Client: The target is the PG0870-related protein from Bacteroides. Its sequence, possibly a single domain of the protein: MEKEYRYSLDNRRGANFIHICPNCGKRKFKRYIDNTTMEYIAEDVGKCNRLIKCGFHKPPKVHFQEHPEEKTKRNELYRKKKATKIPN
The starting binder is a nanobody, numbered sequentially along the chain: QVQLQESGGGLVQAGGSLRLSCAASGSISRIYYMTWYRQAPGKQREWVATMYRGGGTNYASSVEGRFTLSRDNAKNTVYLQMNSLKPEDTAVYYCNLYDNYNTYWGQGTQVTVSS

Predicted starting complex, target first:
């Protein structure tokens, strides 16, 4: 079952799913997943849980404005996965 | 609103150095980071390097070890020291500021590296 959003913050619990914030250096950073591939978008694409002292948030939209070629590649992969899905 | 002004571009021989500046002015958020991009003629815009507000830096692999970010917080200015320049570094260099809500762009500064 596909998720409603193509990109979302990784909501899995555990030490392996929280990362070093690129802005503050604390291990309080949740990264965004591409729900088509279940892979992280980039190391600096996410949200820091230190809302008051840090507040860093880099959403996928900003990343793809910075990297338009990556957006093109991901859209092509998404279309291929849609085209190869065969209903049972 | 935020305004960005790049400076420091020019013509330099291969192996030489330049220092770019990006000065931010206006209503600057306490939460922001600044990024350098470049675009060569006929090519897509390429990310170069990012300076996070907390002082962290990240570099594209093509420039790591040759380019260095620094900043002057009193002037809201980020610097890009470009050493060991190659003809492939020829491009218009753009400064960008993201403040968790808005993205702002400078007008760019030309860097030309002759062989």
């Amino acid at each position: 079952m596909e998720k409603e959003y193509r990109y979302s913050l990784d909501n899995r619990r555990g030490a392996n799913f929280i990362h070093i914030c690129p802005n503050c250096g604390k291990r309080k950073f949740k990264r965004y997943i591409d729900n088509t591939t279940m892979e992280y978008i980039a190391e600096d694409v996410g949200k820091c849980n230190r809302l008051i002292k840090c507040g860093f948030h880099k959403p996928p939209k900003v990343h793809f404005q910075e990297h338009p070629e990556e957006k093109t590649k991901r859209n092509e992969l998404y279309r291929k996965k849609k085209a190869t899905k065969i209903p049972n | 609103q935020v305004q960005l002004q790049e400076s420091g571009g020019g013509l330099v021989q291969a192996g030489g150095s330049l220092r770019l500046s990006c000065a931010a002015s206006g209503s600057i958020s306490r939460i922001y980071y600044m990024t350098w991009y470049r675009q060569a003629p006929g090519k897509q815009r390429e990310w170069v390097a990012t300076m996070y507000r907390g002082g962290g830096t990240n570099y594209a692999s093509s420039v790591e070890g040759r380019f260095t970010l620094s900043r002057d917080n009193a002037k809201n200015t980020v610097y890009l020291q470009m050493n060991s320049l190659k003809p492939e570094d020829t491009a218009v260099y753009y400064c960008n500021l993201y403040d968790n809500y808005n993205t702002y762009w400078g007008q760019g500064t030309q860097v030309t590296v002759s062989s």

Consultant: Every structure and every effect discussed here is computed, not measured: each effect comes from comparing how a structure prediction model scores the interfaces.

Client: Tyr52 sits in CDR2 of the binder. What verdict would you give Tyr52Ile for binding the target?

Consultant: Unfavourable; predicted binding goes down, and the start remains the incumbent. The model can't settle on how either version docks, so there are no dependable contacts to compare. Isoleucine gives up both the aromatic ring and the hydroxyl of tyrosine, and losing one or both may be the cause.

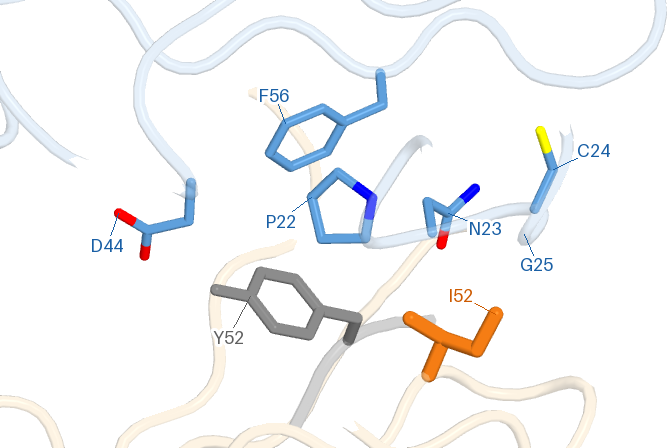
Close-up of Tyr52Ile, with the old side chain gray, the new one orange and target residues including Pro22, Asn23 and Asp44 blue. In every panel, a dashed line is a polar contact in that particular model; the text counts only contacts that most of the models share.

Client: The next step changes three CDR2 residues of the start together. I'd welcome your opinion on whether Tyr52Ser/Arg53Phe/Gly56Asp pushes the affinity of the binder up or down.

Consultant: Down, by the prediction, so the start stays the incumbent. Again neither version docks reliably in the model. The set swaps a large aromatic for a small polar residue, removes a positive charge and adds a negative one, and nothing here separates those effects.

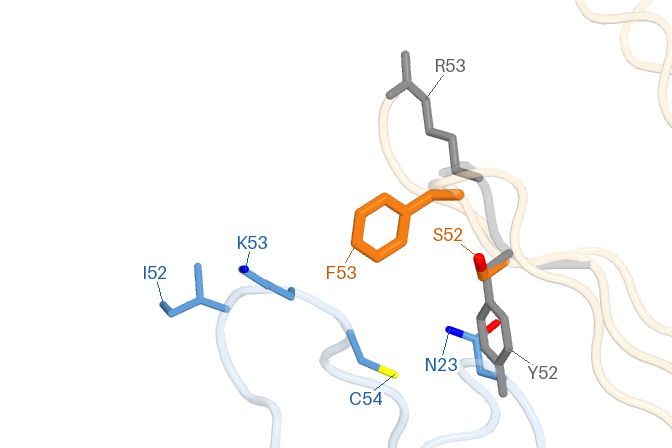
Close-up of Tyr52Ser and Arg53Phe, the old binder laid onto the new pose, with target residues Asn23, Ile52, Lys53 and Cys54.

Client: True or false: on the start, Tyr52Phe would boost the binder's affinity for the target.

Consultant: False; affinity is predicted to go down, and the incumbent is unchanged. This is a telling step, because phenylalanine keeps the ring and drops only the hydroxyl. The docking is too uncertain to show a partner for that hydroxyl, but the result suggests that the ring alone isn't enough.

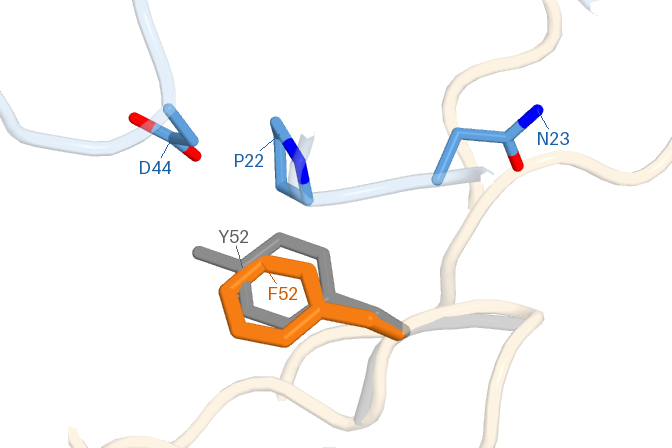
Close-up of Tyr52Phe, the old binder laid onto the new pose, with target residues Pro22, Asn23 and Asp44.

Client: Thinking about Tyr33Lys/Tyr52His/Asn100Trp for the binder, one mutation in each CDR. Worth it?

Consultant: Probably not; binding is predicted to fall, and the start is kept. With no trustworthy placement before or after, the contacts can't say which mutation does the harm. All that is certain is that two tyrosines are lost, while a positive charge and a bulky aromatic arrive.

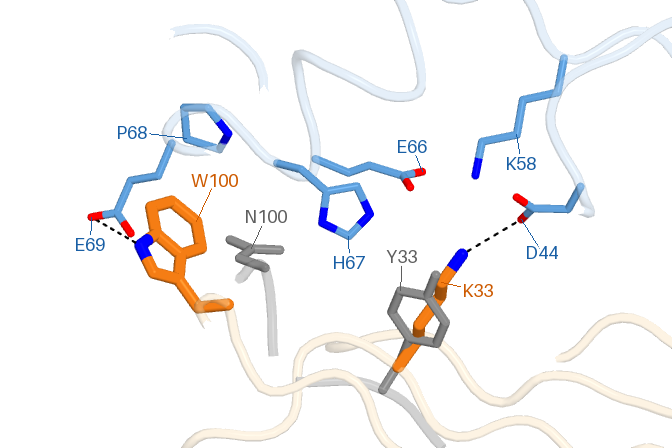
Close-up of Asn100Trp and Tyr33Lys, the old binder laid onto the new pose, with target residues including Asp44, Lys58 and Glu66.

Client: Does Tyr52His/Gly56Ser/Tyr98Arg, two mutations in CDR2 and one in CDR3, disrupt the start's association with the target?

Consultant: Yes, association is predicted to be disrupted, so the incumbent stands. Histidine at 52 appears in a losing set for the second time, but always in company, so it can't be blamed on its own. The model offers no reliable contacts for any of the three.

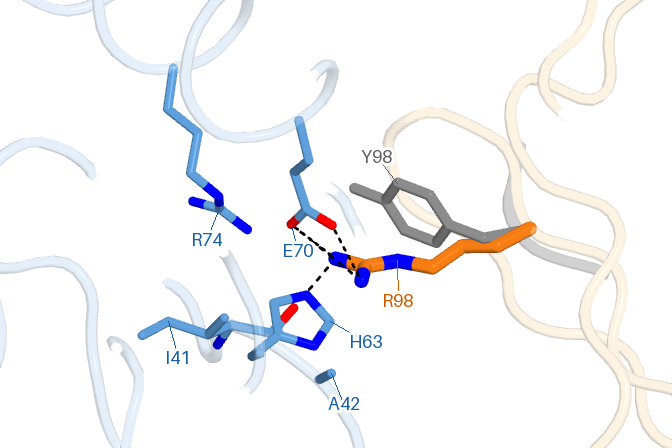
Close-up of Tyr98Arg, the old binder laid onto the new pose, with target residues including Ile41, His63 and Glu70.

Client: What verdict would you give Tyr33Phe/Tyr52Phe/Tyr98Phe, which strips the hydroxyl from three tyrosines at once?

Consultant: Unfavourable; predicted binding goes down, and the start is still the incumbent. Tyr52Phe alone already lowers the prediction, so this result fits that one. Whether the hydroxyls at 33 and 98 matter too can't be told from this step, as the docking stays unresolved.

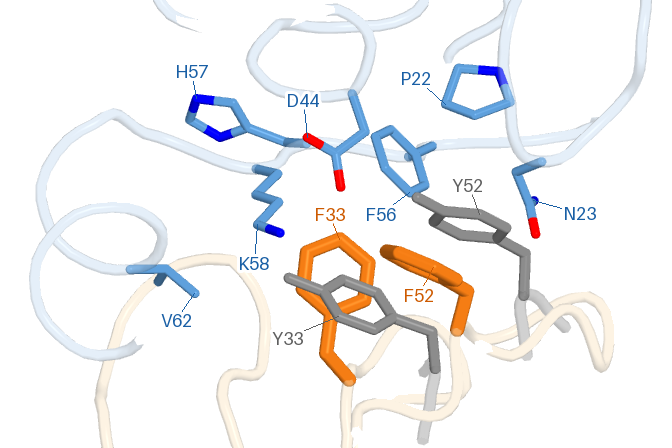
Close-up of Tyr33Phe and Tyr52Phe, with target residues including Pro22, Asp44, Phe56 and Lys58.

Client: Thr103 lies near the end of CDR3. I'd welcome your opinion on whether Thr103Ile, made on the start, pushes the affinity up or down.

Consultant: Up, according to the prediction, and the mutation is carried forward: the incumbent now has Ile103. The threonine has no dependable contacts, while the isoleucine makes light contact with the target's Val62 and Gln65. A greasier side chain plausibly suits a neighbour like Val62.

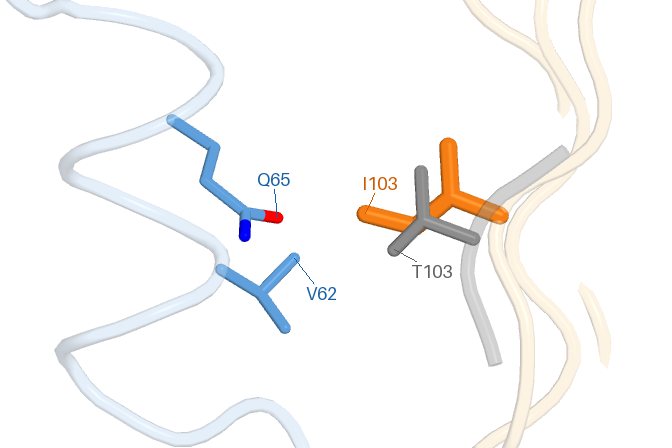
Close-up of Thr103Ile, with target residues Val62 and Gln65.

Client: True or false: Arg30Ala, in CDR1 of the new incumbent, would boost the binder's affinity for the target.

Consultant: False; affinity is predicted to go down, and the incumbent keeps Arg30. Here the arginine side chain hydrogen-bonds to the backbone of the target's Ile52. Alanine has no polar group to replace that bond, which may be why the model loses its grip on the placement.

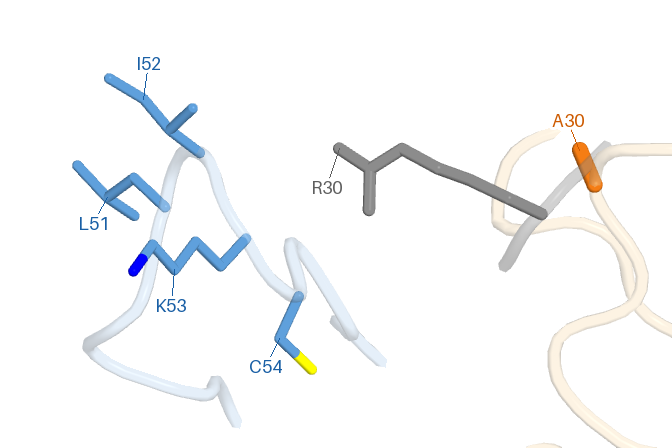
Close-up of Arg30Ala, with target residues Leu51, Ile52, Lys53 and Cys54.

Client: Thinking about Tyr52Val on the same incumbent. Worth it?

Consultant: Probably not; binding is predicted to fall a long way, and Tyr52 stays. The contacts are now visible: the tyrosine rests against the target's Pro22 and Asp44 and hydrogen-bonds to Asp44. Valine can't make that bond and has no ring, and no reliable placement survives.

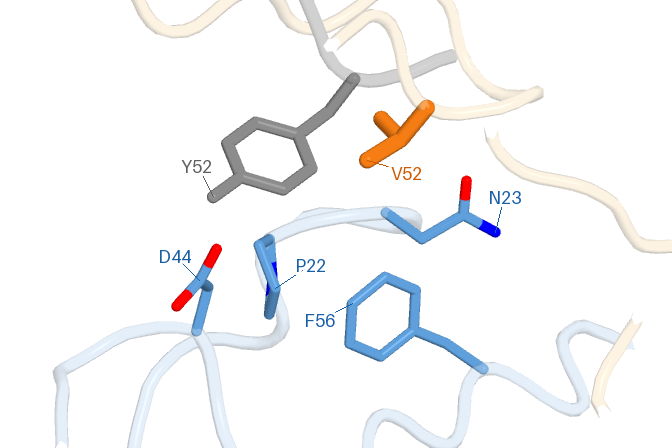
Close-up of Tyr52Val, with target residues Pro22, Asn23, Asp44 and Phe56.

Client: Does Tyr32Asp/Tyr33Ser/Gly56Arg, two mutations in CDR1 and one in CDR2, disrupt the binder's association with the target?

Consultant: No, association is predicted to be promoted, and strongly; all three are carried into the incumbent. There is a price: Tyr33 gives up its contacts with the target's Phe56, Lys58 and Glu66, including hydrogen bonds to the last two, and Ser33 has no steady contact. In return, Arg56 lies against Pro22, Asn23 and Gly25 and hydrogen-bonds to the backbone of Pro22, where the glycine has nothing to offer. Asp32 touches the target's Phe56, while Tyr32 only grazes Asn23. The binder also shifts on the target. Arg56 makes the clearest new contacts, but the three arrive together, so the credit can't be divided.

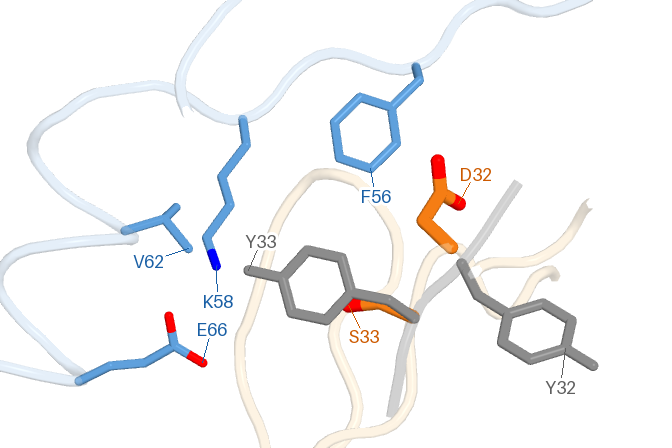
Close-up of Tyr33Ser and Tyr32Asp, with target residues Phe56, Lys58, Val62 and Glu66.

Client: What verdict would you give Arg56Met, which tests that new CDR2 arginine?

Consultant: Unfavourable; predicted binding goes down, so Arg56 stays in the incumbent. Methionine still lies against Pro22 and Asn23 and picks up the target's Phe56, but it loses the hydrogen bond to Pro22's backbone. The placement shifts, and Arg53 gains a backbone-to-backbone hydrogen bond with His57, which doesn't make up the difference. The arginine's polar, charged end probably matters more than its bulk.

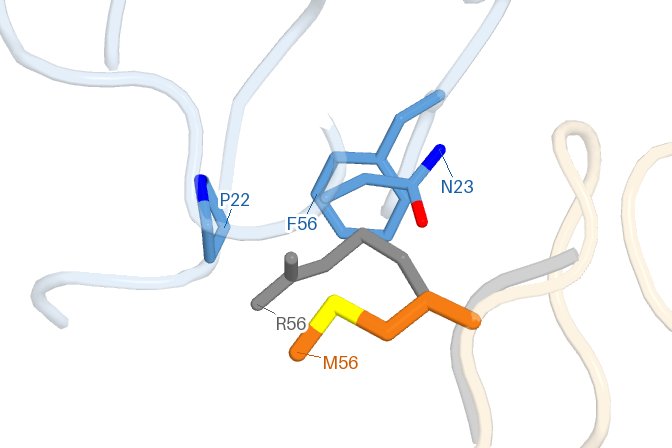
Close-up of Arg56Met, the old binder laid onto the new pose, with target residues Pro22, Asn23 and Phe56.

Client: I'd welcome your opinion on whether Tyr52Asp pushes the affinity of the incumbent up or down.

Consultant: Down, and by a large predicted margin; the incumbent is unchanged. Tyr52 now touches Pro22, Asn23, Asp44 and Phe56 of the target and hydrogen-bonds to Asp44. Aspartate removes the ring and sets a negative charge where the partner is also negative, a likely source of repulsion. No confident placement remains.

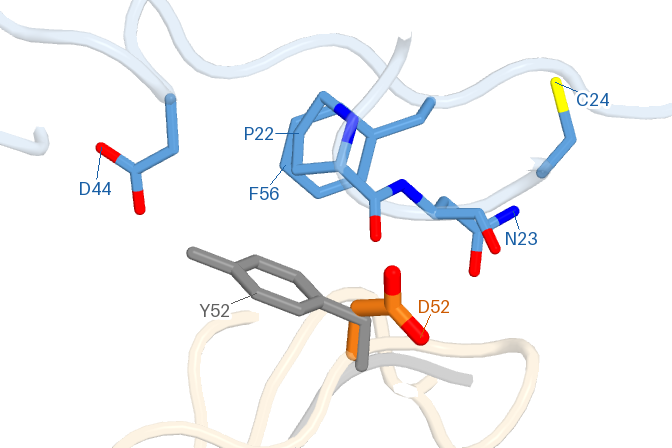
Close-up of Tyr52Asp, the variant laid onto the earlier design's pose, with target residues including Pro22, Asp44 and Phe56.

Client: True or false: Arg53Met, also in CDR2, would boost the binder's affinity for the target.

Consultant: False; affinity is predicted to go down, and Arg53 is kept. The arginine's side chain hydrogen-bonds to the backbone of the target's Cys54, and its own backbone bonds to Asn23. Methionine instead sits against His57, with a backbone-to-backbone hydrogen bond there, as the binder shifts. Its side chain can't replace the arginine's polar contact, which is probably part of the loss.

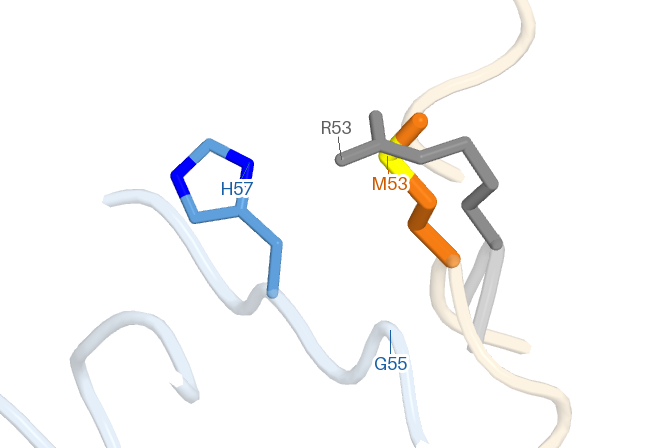
Close-up of Arg53Met, the old binder laid onto the new pose, with target residues Gly55 and His57.

Client: Thinking about Asp99Trp, in the middle of CDR3. Worth it?

Consultant: Probably, yes. A gain in binding is predicted, and Trp99 joins the incumbent. Neither residue has a steady contact with the target. The visible change is at Tyr101 in the same loop, which now hydrogen-bonds to the target's His57 and rests against His57 and Pro59. How Trp99 brings that about, the contacts don't show.

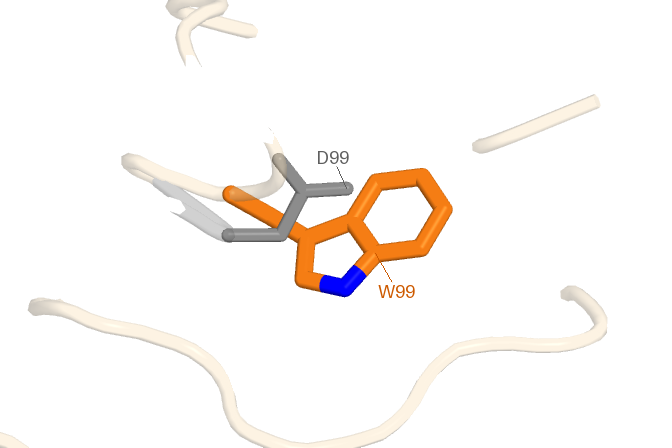
Close-up of Asp99Trp, with no target residue close enough to be drawn.

Client: Does Ile103Leu, a swap between two greasy side chains of equal size, disrupt the binder's association with the target?

Consultant: Yes, association is predicted to be disrupted, and Ile103 stays. Leucine still lies against Val62, Gln65 and Glu66, but the backbone hydrogen bond from 103 to Gln65 is gone. So are Asn96's bond to Glu66 and Tyr101's contact with Val62 and backbone bond to Gln65. The shape of the side chain seems to matter here, not just its greasiness.

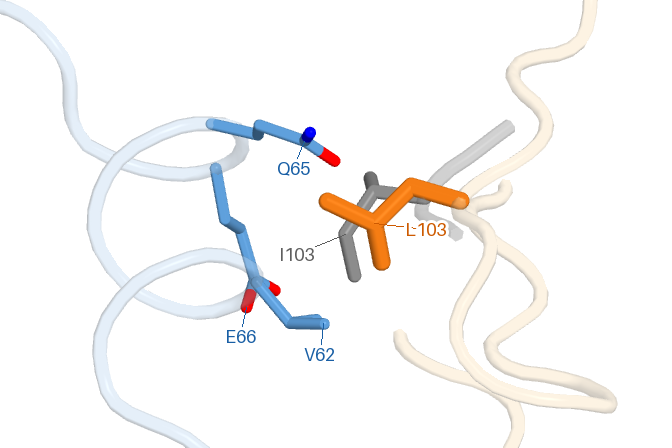
Close-up of Ile103Leu, with target residues Val62, Gln65 and Glu66.

Client: What verdict would you give Asn96Met/Tyr101Arg/Ile103Val, all in CDR3?

Consultant: Unfavourable; predicted binding goes down, and the incumbent holds. Met96 touches Glu66 but loses asparagine's hydrogen bond to it. Arg101 keeps a bond to His57 but drops the tyrosine's other contacts, with Pro59, Val62 and Gln65. Val103 keeps its backbone bond to Gln65 but no longer reaches Val62 or Glu66. Less contact overall fits the result, though no single mutation can be blamed.

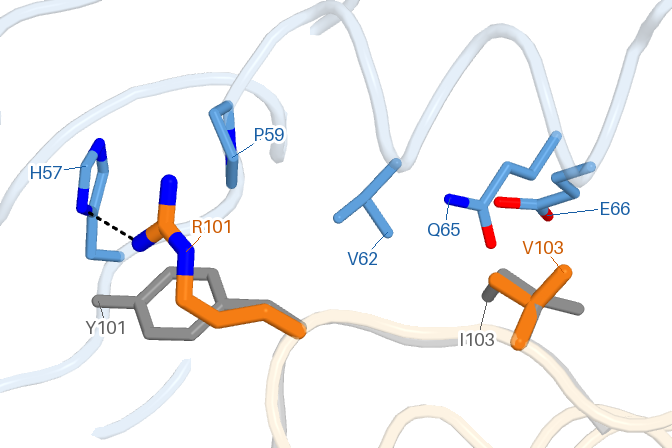
Close-up of Tyr101Arg and Ile103Val, with target residues His57, Pro59, Val62, Gln65 and Glu66.

Client: Which design comes out best overall, then?

Consultant: The one carrying Tyr32Asp/Tyr33Ser/Gly56Arg/Asp99Trp/Thr103Ile, predicted to bind far better than the start, with a confidently modelled interface: QVQLQESGGGLVQAGGSLRLSCAASGSISRIDSMTWYRQAPGKQREWVATMYRGGRTNYASSVEGRFTLSRDNAKNTVYLQMNSLKPEDTAVYYCNLYWNYNIYWGQGTQVTVSS

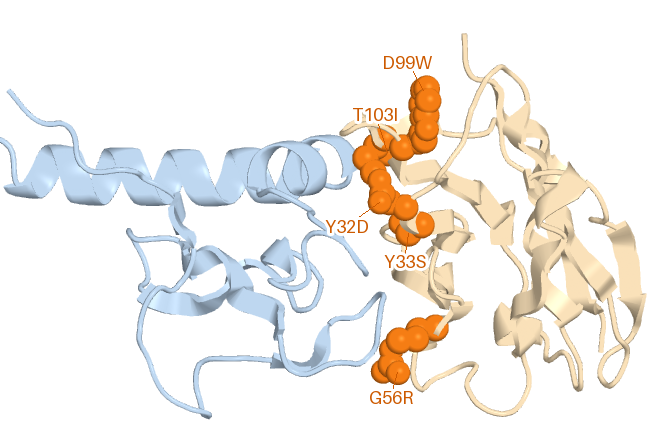
The whole final complex, target pale blue and binder pale orange, with the side chains that differ from the start as orange spheres.

Client: What does this target want from a binder?

Consultant: The predictions favor two anchoring patches. In CDR2, position 52 wants a tyrosine, for a ring against Pro22 and Phe56 and a hydrogen bond to Asp44. Phenylalanine, isoleucine, valine and aspartate each lose on their own there, so avoid dropping the hydroxyl, the ring or, worst, adding an acid. Positions 53 and 56 favor arginines that can bond to the target's backbone, at Cys54 and Pro22; methionine loses at both.

In CDR3, position 103 favors isoleucine over threonine and leucine, beside Val62 and Gln65; valine is tried only within a losing set. Asn96 and Tyr101 make good contacts with Glu66 and His57, but they are tested only in that same set, so their own weight is uncertain. Tryptophan at 99 helps without a visible reason.

In CDR1, Asp32 and Ser33 come in alongside Arg56, so their share is unknown. Arg30 looks worth keeping, though it is tested only on an earlier incumbent and has no listed contact in the final interface.